# Nanobody edits against Bradyrhizobium Blr5450

The target is the Blr5450 protein from Bradyrhizobium, and the binder is a nanobody (VHH) of 121 residues.

Target sequence: MPTIVTTSPRGGGPSATRFCSPYETTHDGPPMVTAKLRFLHSPDADPLEAFSPSGPFGILVMAIVGPADGPGQESFDFMLCTPDWFSSNMEDDLTIGRHHVFVKQYDYPRLQAFVEAYCAECSGTSWKEVAEKLSRLGKWEFEDYIS

Starting binder sequence: QVQLQESGGGLVQAGGSLRLSCTTSGFTDTNYVDSWFRQAPGEEREFVGAILAPKGTTDYADSVKGRFTISRDNAKNTFYLQMNSLKTEDTAVYYCARKVFRPFFPDYEVWGQGTQVTVSS

Here is the predicted structure of the unmutated complex.
């Protein structure tokens, strides 16, 4: 009989090592978990590769990331936008710009390379640790969860 | 009620081929990732490959690239794992899963119960 399981896991910057260490020393623990970008997707622009804005734009981008070899696939969501779009769409005169990636123009290959490099800089001893680092780029469902 | 059901597992000789199926039902969302994972006895569950809906882009673990292919038949609500050039280290319980991504609502994930694949030398 089929089994229904519903779960909600759950569970770098610009290529520089300052945002995420590519290696963290463990005393004698398990192998490092590395992040791998599996897909970039946007419900606002599908297919994302063919998106061709003619001016200021803002779209939700979901970076679907998982551990290279293990279970788990989670989205880290950010607004990809031009500064003019952001300014025009602010609800308040002052806001925190967390989880925004600003571009002068849309360039899918550059976006993909940026996110891939960001993922490559995020490693840790567990997926939770890696995902917490990835949450600096995009909103993670369990961001700020205190267990 | 959403469901996934694997089928097609069995015993096969090294070098052989096998196709697994995962039938999905009850889903209404259009943005999701369909995936295959596997777990050998005494080991952690590992990623095998995935296919993004609706675009159909695929991604694979390095250990199976070039040998395994994921495809989807939307008319049958089924996605497949075609496994070629099987090796004894491919022996595992294979699980299908769907992760649904929703803006403004919690994401959710559904797993099948697993199907055994045994590759004999």
């Amino acid at each position: 009989m089929p089994t229904i399981v519903t779960t909600s896991p759950r569970g770098g910057g610009p290529s520089a090592t300052r945002f995420c260490s590519p290696y963290e020393t463990t005393h004698d623990g398990p192998p490092m978990v590395t992040a791998k970008l599996r897909f970039l997707h946007s419900p606002d622009a599908d297919p994302l590769e063919a998106f061709s804005p003619s001016g200021p734009f803002g779209i939700l981008v979901m970076a679907i990331v998982g551990p290279a070899d293990g279970p788990g696939q989670e989205s880290f969501d950010f607004m990809l936008c031009t500064p003019d779009w952001f300014s025009s769409n602010m609800e308040d005169d002052l806001t925190i710009g967390r989880h925004h990636v600003f571009v002068k123009q849309y360039d899918y290959p550059r976006l993909q390379a940026f996110v891939e490099a960001y993922c490559a800089e995020c490693s840790g001893t567990s997926w939770k640790e890696v995902a917490e680092k990835l949450s600096r780029l995009g909103k993670w469902e369990f961001e700020d969860y205190i267990s | 009620q959403v469901q996934l059901q694997e089928s097609g597992g069995g015993l096969v000789q090294a070098g052989g081929s096998l196709r697994l199926s995962c039938t999905t039902s009850g889903f209404t969302d259009t943005n999701y990732v369909d995936s295959w994972f596997r777990q050998a006895p005494g080991e952690e569950r590992e990623f095998v490959g995935a296919i993004l809906a609706p675009k159909g882009t695929t991604d694979y673990a390095d250990s199976v690239k070039g040998r395994f292919t994921i495809s989807r038949d939307n008319a049958k609500n089924t996605f497949y794992l075609q496994m070629n050039s099987l090796k004894t280290e491919d022996t595992a319980v294979y699980y299908c899963a769907r992760k649904v991504f929703r803006p403004f609502f919690p994401d959710y994930e559904v797993w099948g119960q697993g199907t055994q694949v045994t590759v004999s030398s």

The site on the target spans strands bearing hydrophobic Phe39, Leu60, Met62 and Ile64, alongside Lys36, Arg38 and His41. Target loops add Asp46, Pro71, Gln73 and Glu141, and a helix adds Glu49.

All structures and binding effects here are computed predictions, not experimental findings. Numbering runs sequentially along each chain rather than by an antibody scheme, and CDR1 to CDR3 are the binder's variable loops. Each mutant is made from and compared with the current lead, the best binder so far, which is initially the starting design.

## Ala50→Val

Problem: If Ala50→Val were the only difference from the current lead, would predicted binding remain the same?

Solution: No, it would decrease sharply. Binder Ala50 in CDR2 rests against target Phe39, and with valine no reliable binding pose emerges. The space beside the ring probably fits a methyl group but not a branched side chain.

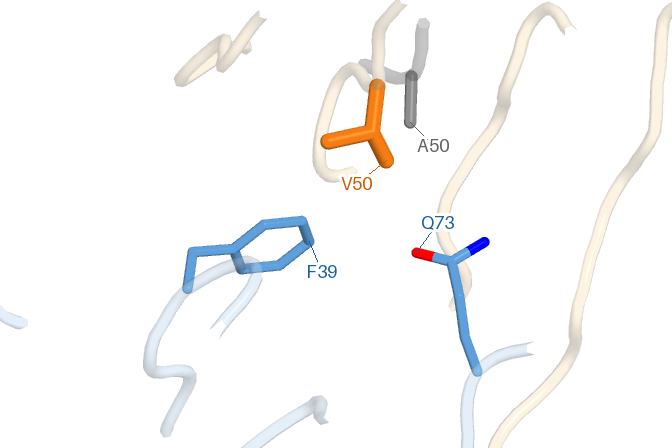
Ala50→Val, with the old side chain in gray, the new one in orange, and target Phe39 and Gln73 in blue. These views use one predicted model apiece and draw its polar contacts as dashes; the text goes by what most predictions agree on, which may be fewer bonds.

## Ser35→Gly

Problem: Is Ser35→Gly a gain, a loss or a wash?

Solution: A large predicted loss. Binder Ser35 in CDR1 hydrogen-bonds to target Gln73, and the glycine mutant cannot be placed with confidence. Glycine removes the hydroxyl and loosens the backbone, and either could be responsible.

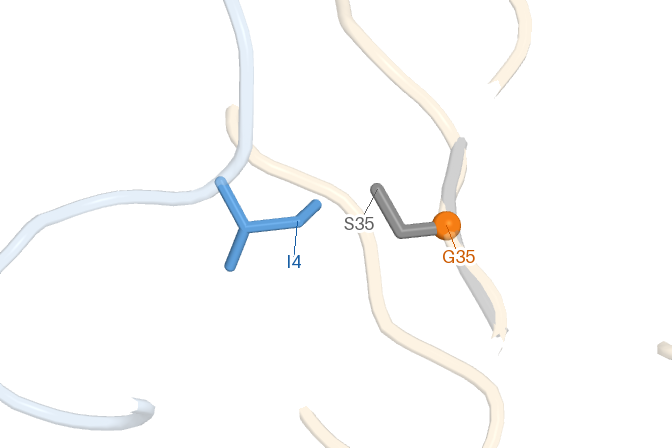
Ser35→Gly with target Ile4, the current lead overlaid on the mutant's pose.

## Pro106→Lys and Glu109→His

Problem: With Pro106→Lys and Glu109→His, does the binder become less sticky toward the target?

Solution: Yes, it is predicted to be far less sticky. In the binder's CDR3, Pro106 only grazes target Glu141, and Glu109 has no lasting partner. These sparse contacts do not explain why the mutant lacks a dependable pose, and neither edit can be blamed alone.

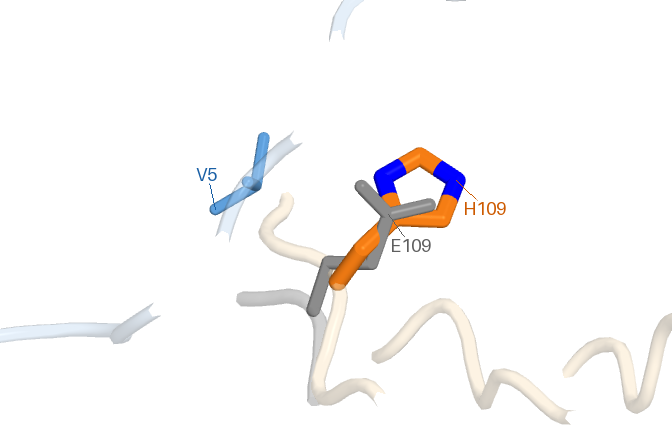
Glu109→His with target Val5, the current lead overlaid on the mutant's pose.

## Leu52→Pro

Problem: What's the verdict on Leu52→Pro?

Solution: Unfavourable, with much weaker predicted binding. Binder Leu52 in CDR2 lies against target Phe39 and His41, whereas proline yields no convincing complex. Proline has less reach and no backbone NH, so it may both lose that packing and distort CDR2.

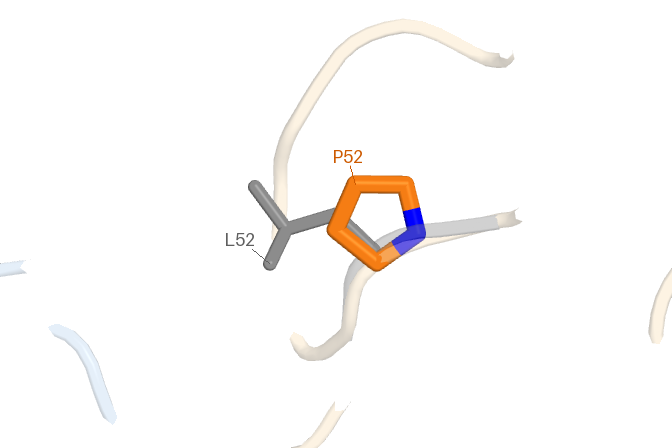
Leu52→Pro, the current lead overlaid on the mutant's pose, with no target residue near enough to draw.

## Asp107→Ser

Problem: Does Asp107→Ser bring about stronger binding than that of the current lead?

Solution: No, predicted binding roughly matches it. Binder Asp107 in CDR3 sits near target Glu141, another negative charge. Serine hydrogen-bonds to that glutamate instead, while binder Lys99 gains a salt bridge to it and packing against target Gln73. The contacts look better and leave the tie unexplained. The starting design remains the current lead.

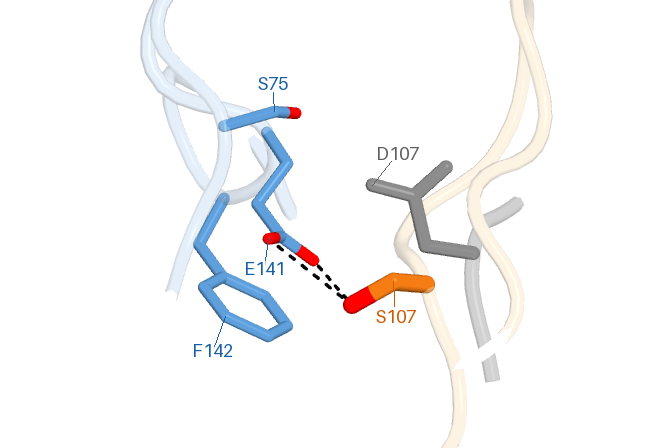
Asp107→Ser with target Ser75, Glu141 and Phe142.

## Thr57→Lys

Problem: Does Thr57→Lys hurt binding?

Solution: No, it is predicted to help. Binder Thr57 in CDR2 touches target Phe39. Lysine keeps that contact and adds a salt bridge to target Glu49 and a hydrogen bond to target Tyr108. Its long stem and charged tip appear to suit an aromatic ring with an acid beyond it.

Binder Lys55 stops packing against target Glu49, and binder Tyr60 loses its backbone hydrogen bond to target Lys36, but the trade seems worthwhile. This mutant becomes the current lead.

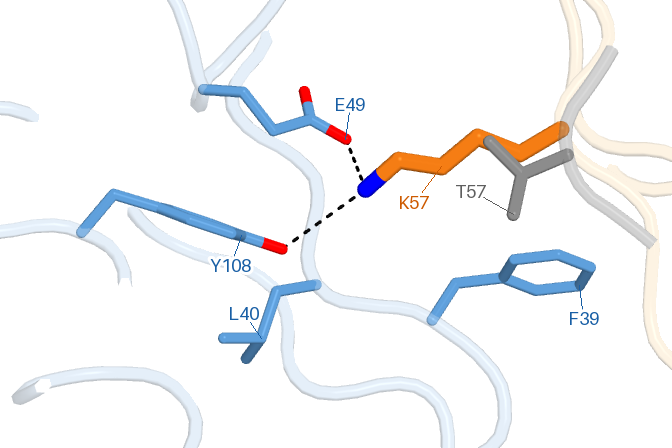
Thr57→Lys with target Phe39, Leu40, Glu49 and Tyr108.

## Leu52→Phe

Problem: If Leu52→Phe were the only difference from the current lead, would predicted binding remain the same?

Solution: No, it would fall steeply. Binder Leu52 fits against target Phe39 and His41, but phenylalanine leaves the pose uncertain. Taken with the proline mutant, this suggests that leucine's particular size and shape matter more than nonpolar character alone.

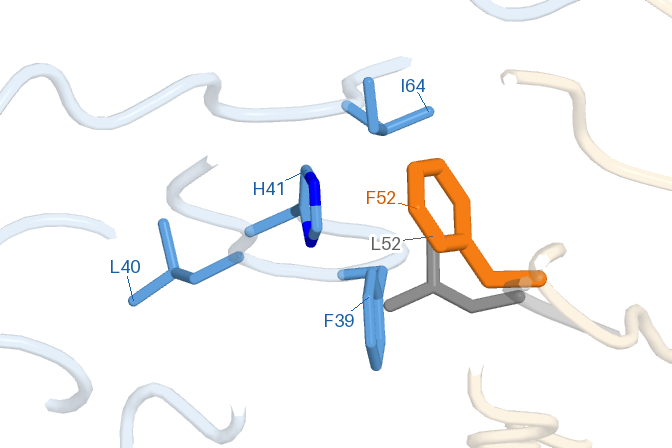
Leu52→Phe with target Phe39, Leu40, His41 and Ile64.

## Pro54→Arg

Problem: A quick check on Pro54→Arg: gain, loss or wash?

Solution: A predicted loss. Binder Pro54 in CDR2 leans on target Asp46. Arginine forms a salt bridge there, and binder Tyr60 regains its backbone hydrogen bond to target Lys36, so the contacts do not account for the decline. Proline's stiffening of the loop may be worth more than the charge pair.

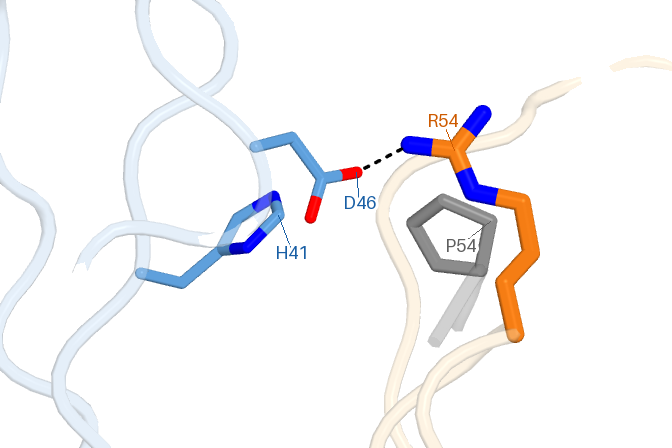
Pro54→Arg with target His41 and Asp46.

## Phe101→Leu

Problem: With Phe101→Leu, does the binder become less sticky toward the target?

Solution: No, it is predicted to become stickier. Binder Phe101 in CDR3 contacts target Met62, Ile64, Glu74 and Ser75, and leucine keeps only the hydrophobic Met62 and Ile64. Binder Phe37 now meets target Gly72, while binder Lys99 gains packing against target Gln73 and a salt bridge to target Glu141. The smaller side chain may let its neighbours settle closer. This mutant, which also carries Lys57, becomes the current lead.

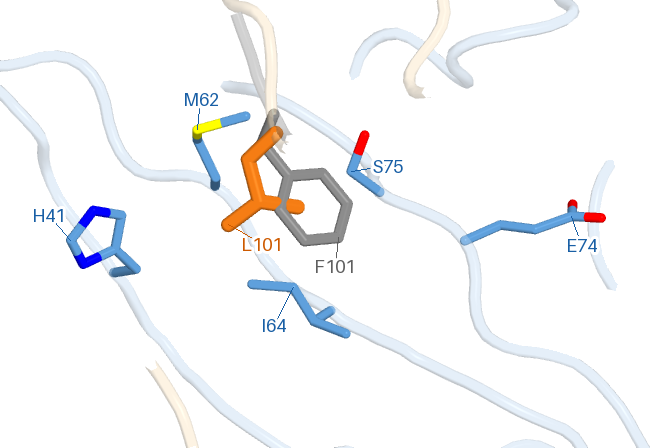
Phe101→Leu with target His41, Met62, Ile64, Glu74 and Ser75.

## Ala50→Phe and Pro54→Asn

Problem: What's the verdict on Ala50→Phe with Pro54→Asn?

Solution: Unfavourable, with far weaker modelled binding. The binder docks differently: its residue 50 leaves target Phe39 for target Gly55 and Pro56, and its residue 54 loses target Asp46 without finding a steady replacement. Crowding at position 50 would agree with the valine mutant, but losing the proline may also contribute.

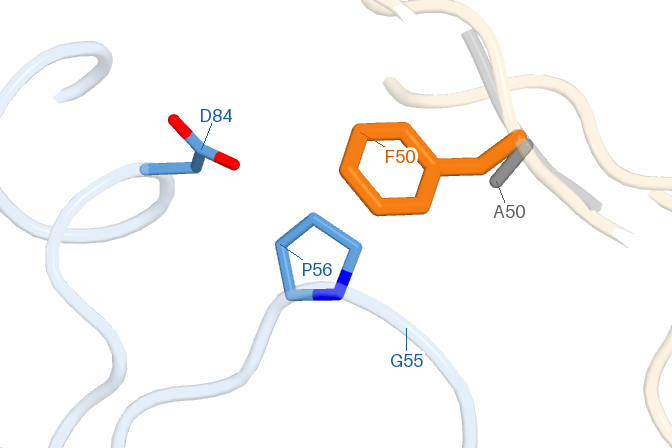
Ala50→Phe with target Gly55, Pro56 and Asp84, the current lead overlaid on the mutant's pose.

## Pro103→Leu

Problem: Does Pro103→Leu bring about stronger binding than that of the current lead?

Solution: No, predicted binding weakens. Binder Pro103 in CDR3 sits against target Leu60. Leucine also reaches target Pro43 and Met62, while binder Lys55 loses touch with target Pro47. The wider nonpolar contact does not pay off, perhaps because proline holds CDR3 in a useful shape.

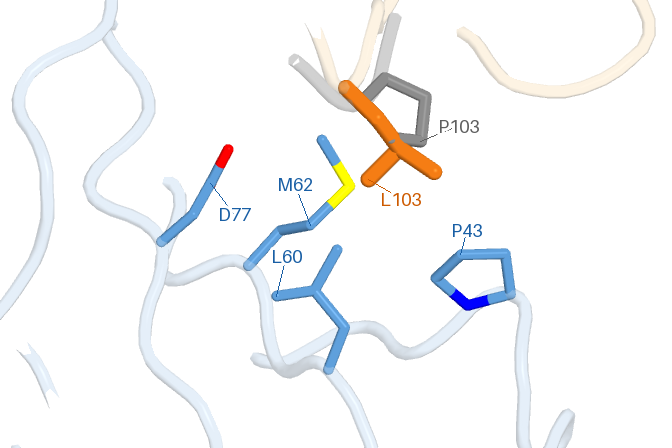
Pro103→Leu with target Pro43, Leu60, Met62 and Asp77.

## Thr58→Met and Pro106→His

Problem: Do Thr58→Met and Pro106→His together hurt binding?

Solution: No, predicted binding is essentially unchanged. Binder position 58 in CDR2 only brushes target Phe39 with either side chain, and His106 gives up proline's faint contact with target Glu141 and Phe142. Both positions appear peripheral.

Elsewhere, binder Val33 gains contact with target Ile64, but binder Lys99 loses its salt bridge, and binder Asp107 loses its hydrogen bond to target Ser75 and its packing against target Glu141. Neither edit is carried forward.

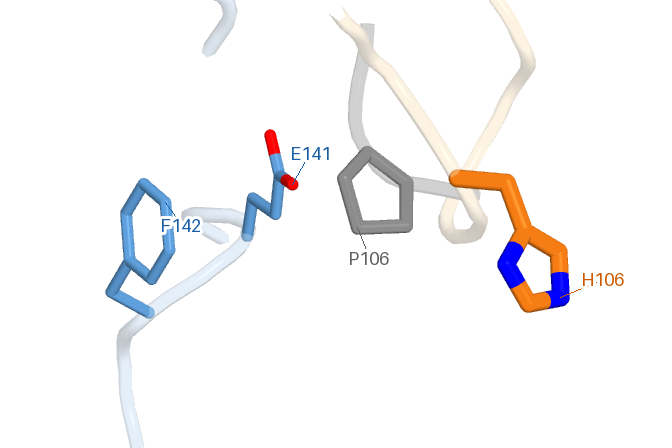
Pro106→His with target Glu141 and Phe142.

## Asp59→Tyr

Problem: If Asp59→Tyr were the only difference from the current lead, would predicted binding remain the same?

Solution: No, it would drop greatly. Binder Asp59 in CDR2 nestles against target Arg38 and Phe39, and tyrosine gives no trustworthy pose. A small acid probably suits this positively charged stretch better than a bulky neutral ring.

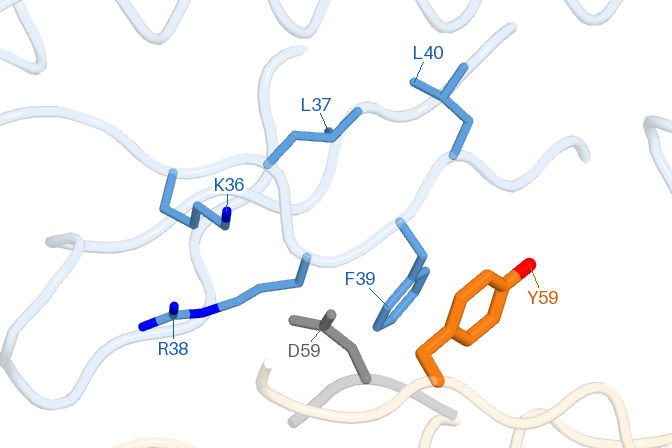
Asp59→Tyr with target Lys36, Leu37, Arg38, Phe39 and Leu40.

## Ser35→Tyr and Thr58→Phe

Problem: Is Ser35→Tyr with Thr58→Phe a gain, a loss or a wash?

Solution: A large predicted loss. Binder Ser35 hydrogen-bonds to target Gln73, binder Thr58 skims target Phe39, and the mutant has no well-defined pose. The earlier glycine and methionine mutants make position 35 the likelier cause, though neither of these edits is tested alone.

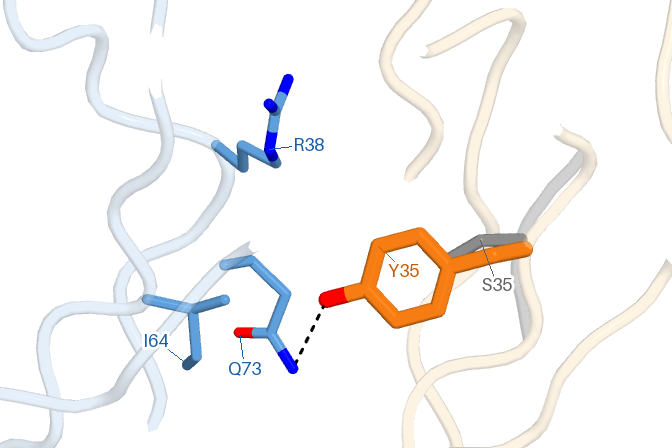
Ser35→Tyr with target Arg38, Ile64 and Gln73.

## Lys55→Ser and Asp107→Asn

Problem: With Lys55→Ser and Asp107→Asn, does the binder become less sticky toward the target?

Solution: No, it is expected to be stickier. In CDR2, binder Lys55 lies along target Asp46 and Pro47, whereas serine hardly reaches Asp46. In CDR3, binder Asn107 keeps aspartate's hydrogen bond to target Ser75 and its packing against target Glu141, and it hydrogen-bonds to that glutamate without charge repulsion. Binder Pro103 also picks up target Pro43.

Relief of repulsion is plausible, but Asp107→Ser removes the same charge in an earlier lead without benefit, and neither edit is isolated here. Both are carried into the current lead.

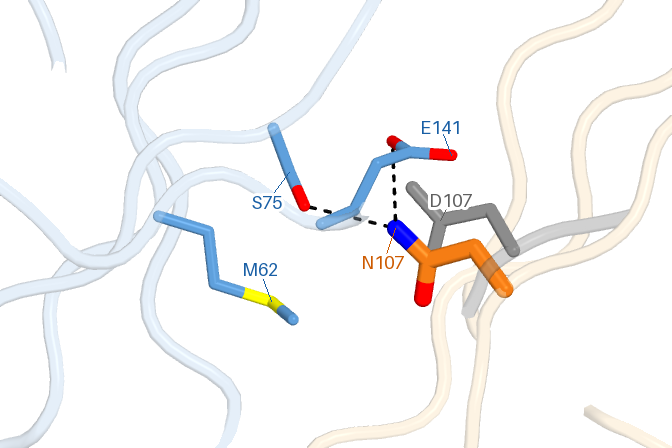
Asp107→Asn with target Met62, Ser75 and Glu141.

## Asp29→Glu

Problem: What's the verdict on Asp29→Glu?

Solution: Neutral, with predicted binding about the same. Binder position 29 in CDR1 makes no persistent target contact with either acid, so the extra length probably has little to act on. The edit is not kept.

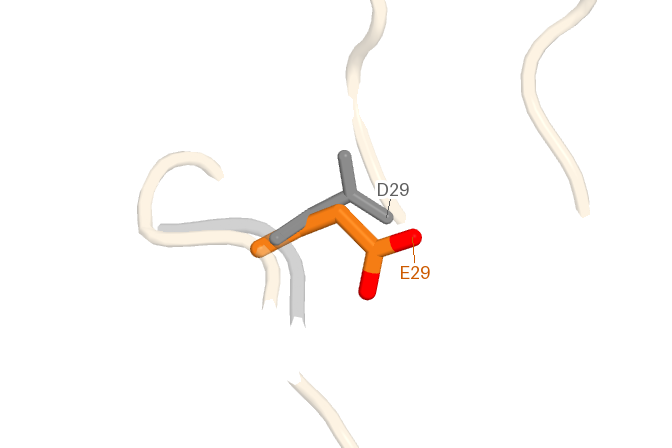
Asp29→Glu, with no target residue near enough to draw.

## Asp59→Tyr in the Ser55, Asn107 background

Problem: Now that the current lead has Ser55 and Asn107, does Asp59→Tyr bring about stronger binding?

Solution: No, predicted binding weakens severely. Here binder Asp59 forms a salt bridge with target Lys36 and touches target Arg38 and Phe39. Tyrosine keeps only Phe39 and hydrogen-bonds to target Glu49.

Binder Ser55 gains hydrogen bonds to target Asp46, and binder Phe37 meets target Gln73. However, binder Pro54, Lys57 and Leu101 lose their packing against target Asp46, Phe39 and Ile64, respectively. The ring seems to unsettle the wider interface.

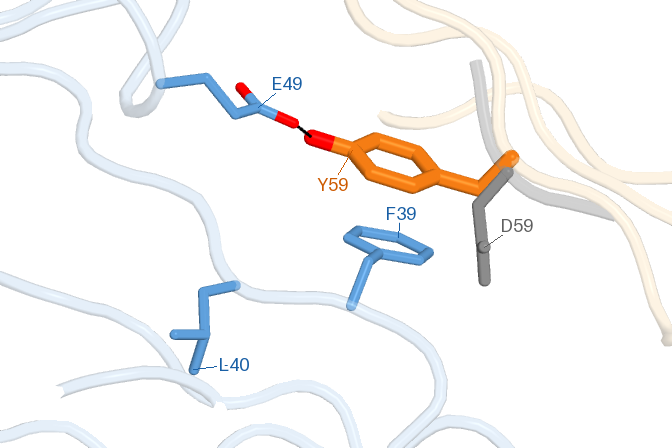
Asp59→Tyr with target Phe39, Leu40 and Glu49, the current lead overlaid on the mutant's pose.

## Pro54→Lys and Asp59→Pro

Problem: Do Pro54→Lys and Asp59→Pro together hurt binding?

Solution: Yes, they are predicted to hurt it badly. Binder Lys54 still touches target Asp46, and binder Pro59 still touches target Arg38 and Phe39 but cannot form the salt bridge to target Lys36. Binder Asp62 pairs with that lysine instead, and binder Pro103 loses target Pro43. The missing acid or altered CDR2 geometry could be responsible, and the edits' shares cannot be separated.

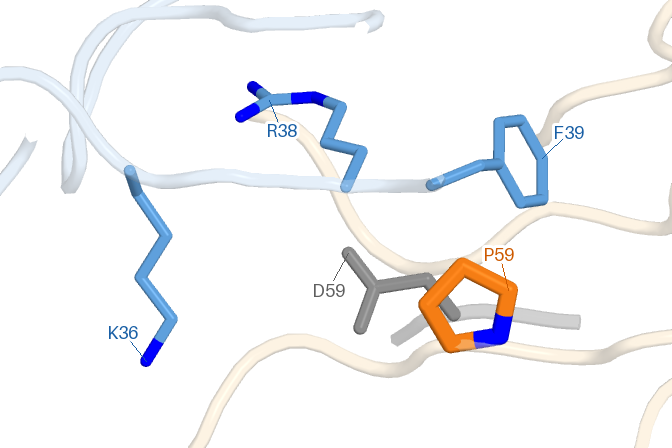
Asp59→Pro with target Lys36, Arg38 and Phe39.

## The best design

The best design carries Lys55→Ser, Thr57→Lys, Phe101→Leu and Asp107→Asn. It is predicted to bind far better than the starting design, and its interface is modelled with confidence.

Final binder sequence: QVQLQESGGGLVQAGGSLRLSCTTSGFTDTNYVDSWFRQAPGEEREFVGAILAPSGKTDYADSVKGRFTISRDNAKNTFYLQMNSLKTEDTAVYYCARKVLRPFFPNYEVWGQGTQVTVSS

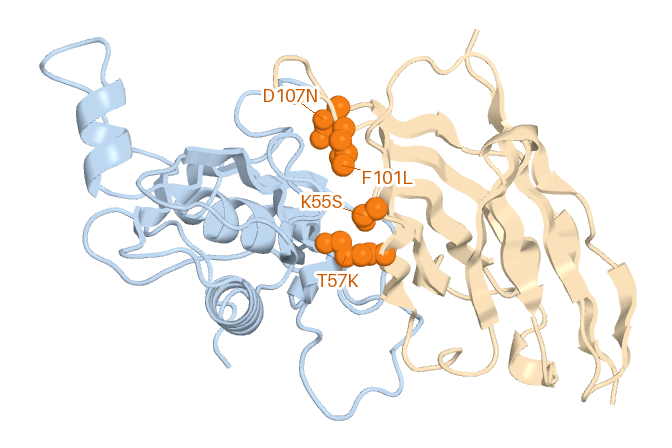
The whole final complex, with the target in pale blue, the binder in pale orange, and side chains that differ from the start as orange spheres.

## What this target wants from a binder

The predictions favour a close CDR2 fit around target Phe39. The binder does best with a tiny alanine at 50, leucine at 52, a long positive lysine at 57 reaching target Glu49, and a short acid at 59 near target Lys36 and Arg38.

They also favour serine at binder position 35 for target Gln73, and leucine over phenylalanine at 101 for target Met62 and Ile64. Neutral binder Asn107 beside target Glu141 is supported only in combination with binder Ser55. Binder Asn31, Val33, Phe37, Arg45, Phe47 and Lys99 complete the modelled interface, but no alternatives are tested there.

The predictions argue against enlarging binder Ala50, putting proline or phenylalanine at 52, and giving up Ser35 or Asp59. They also favour keeping the binder's prolines at 54 and 103, where even a new salt bridge or broader packing comes with weaker computed binding.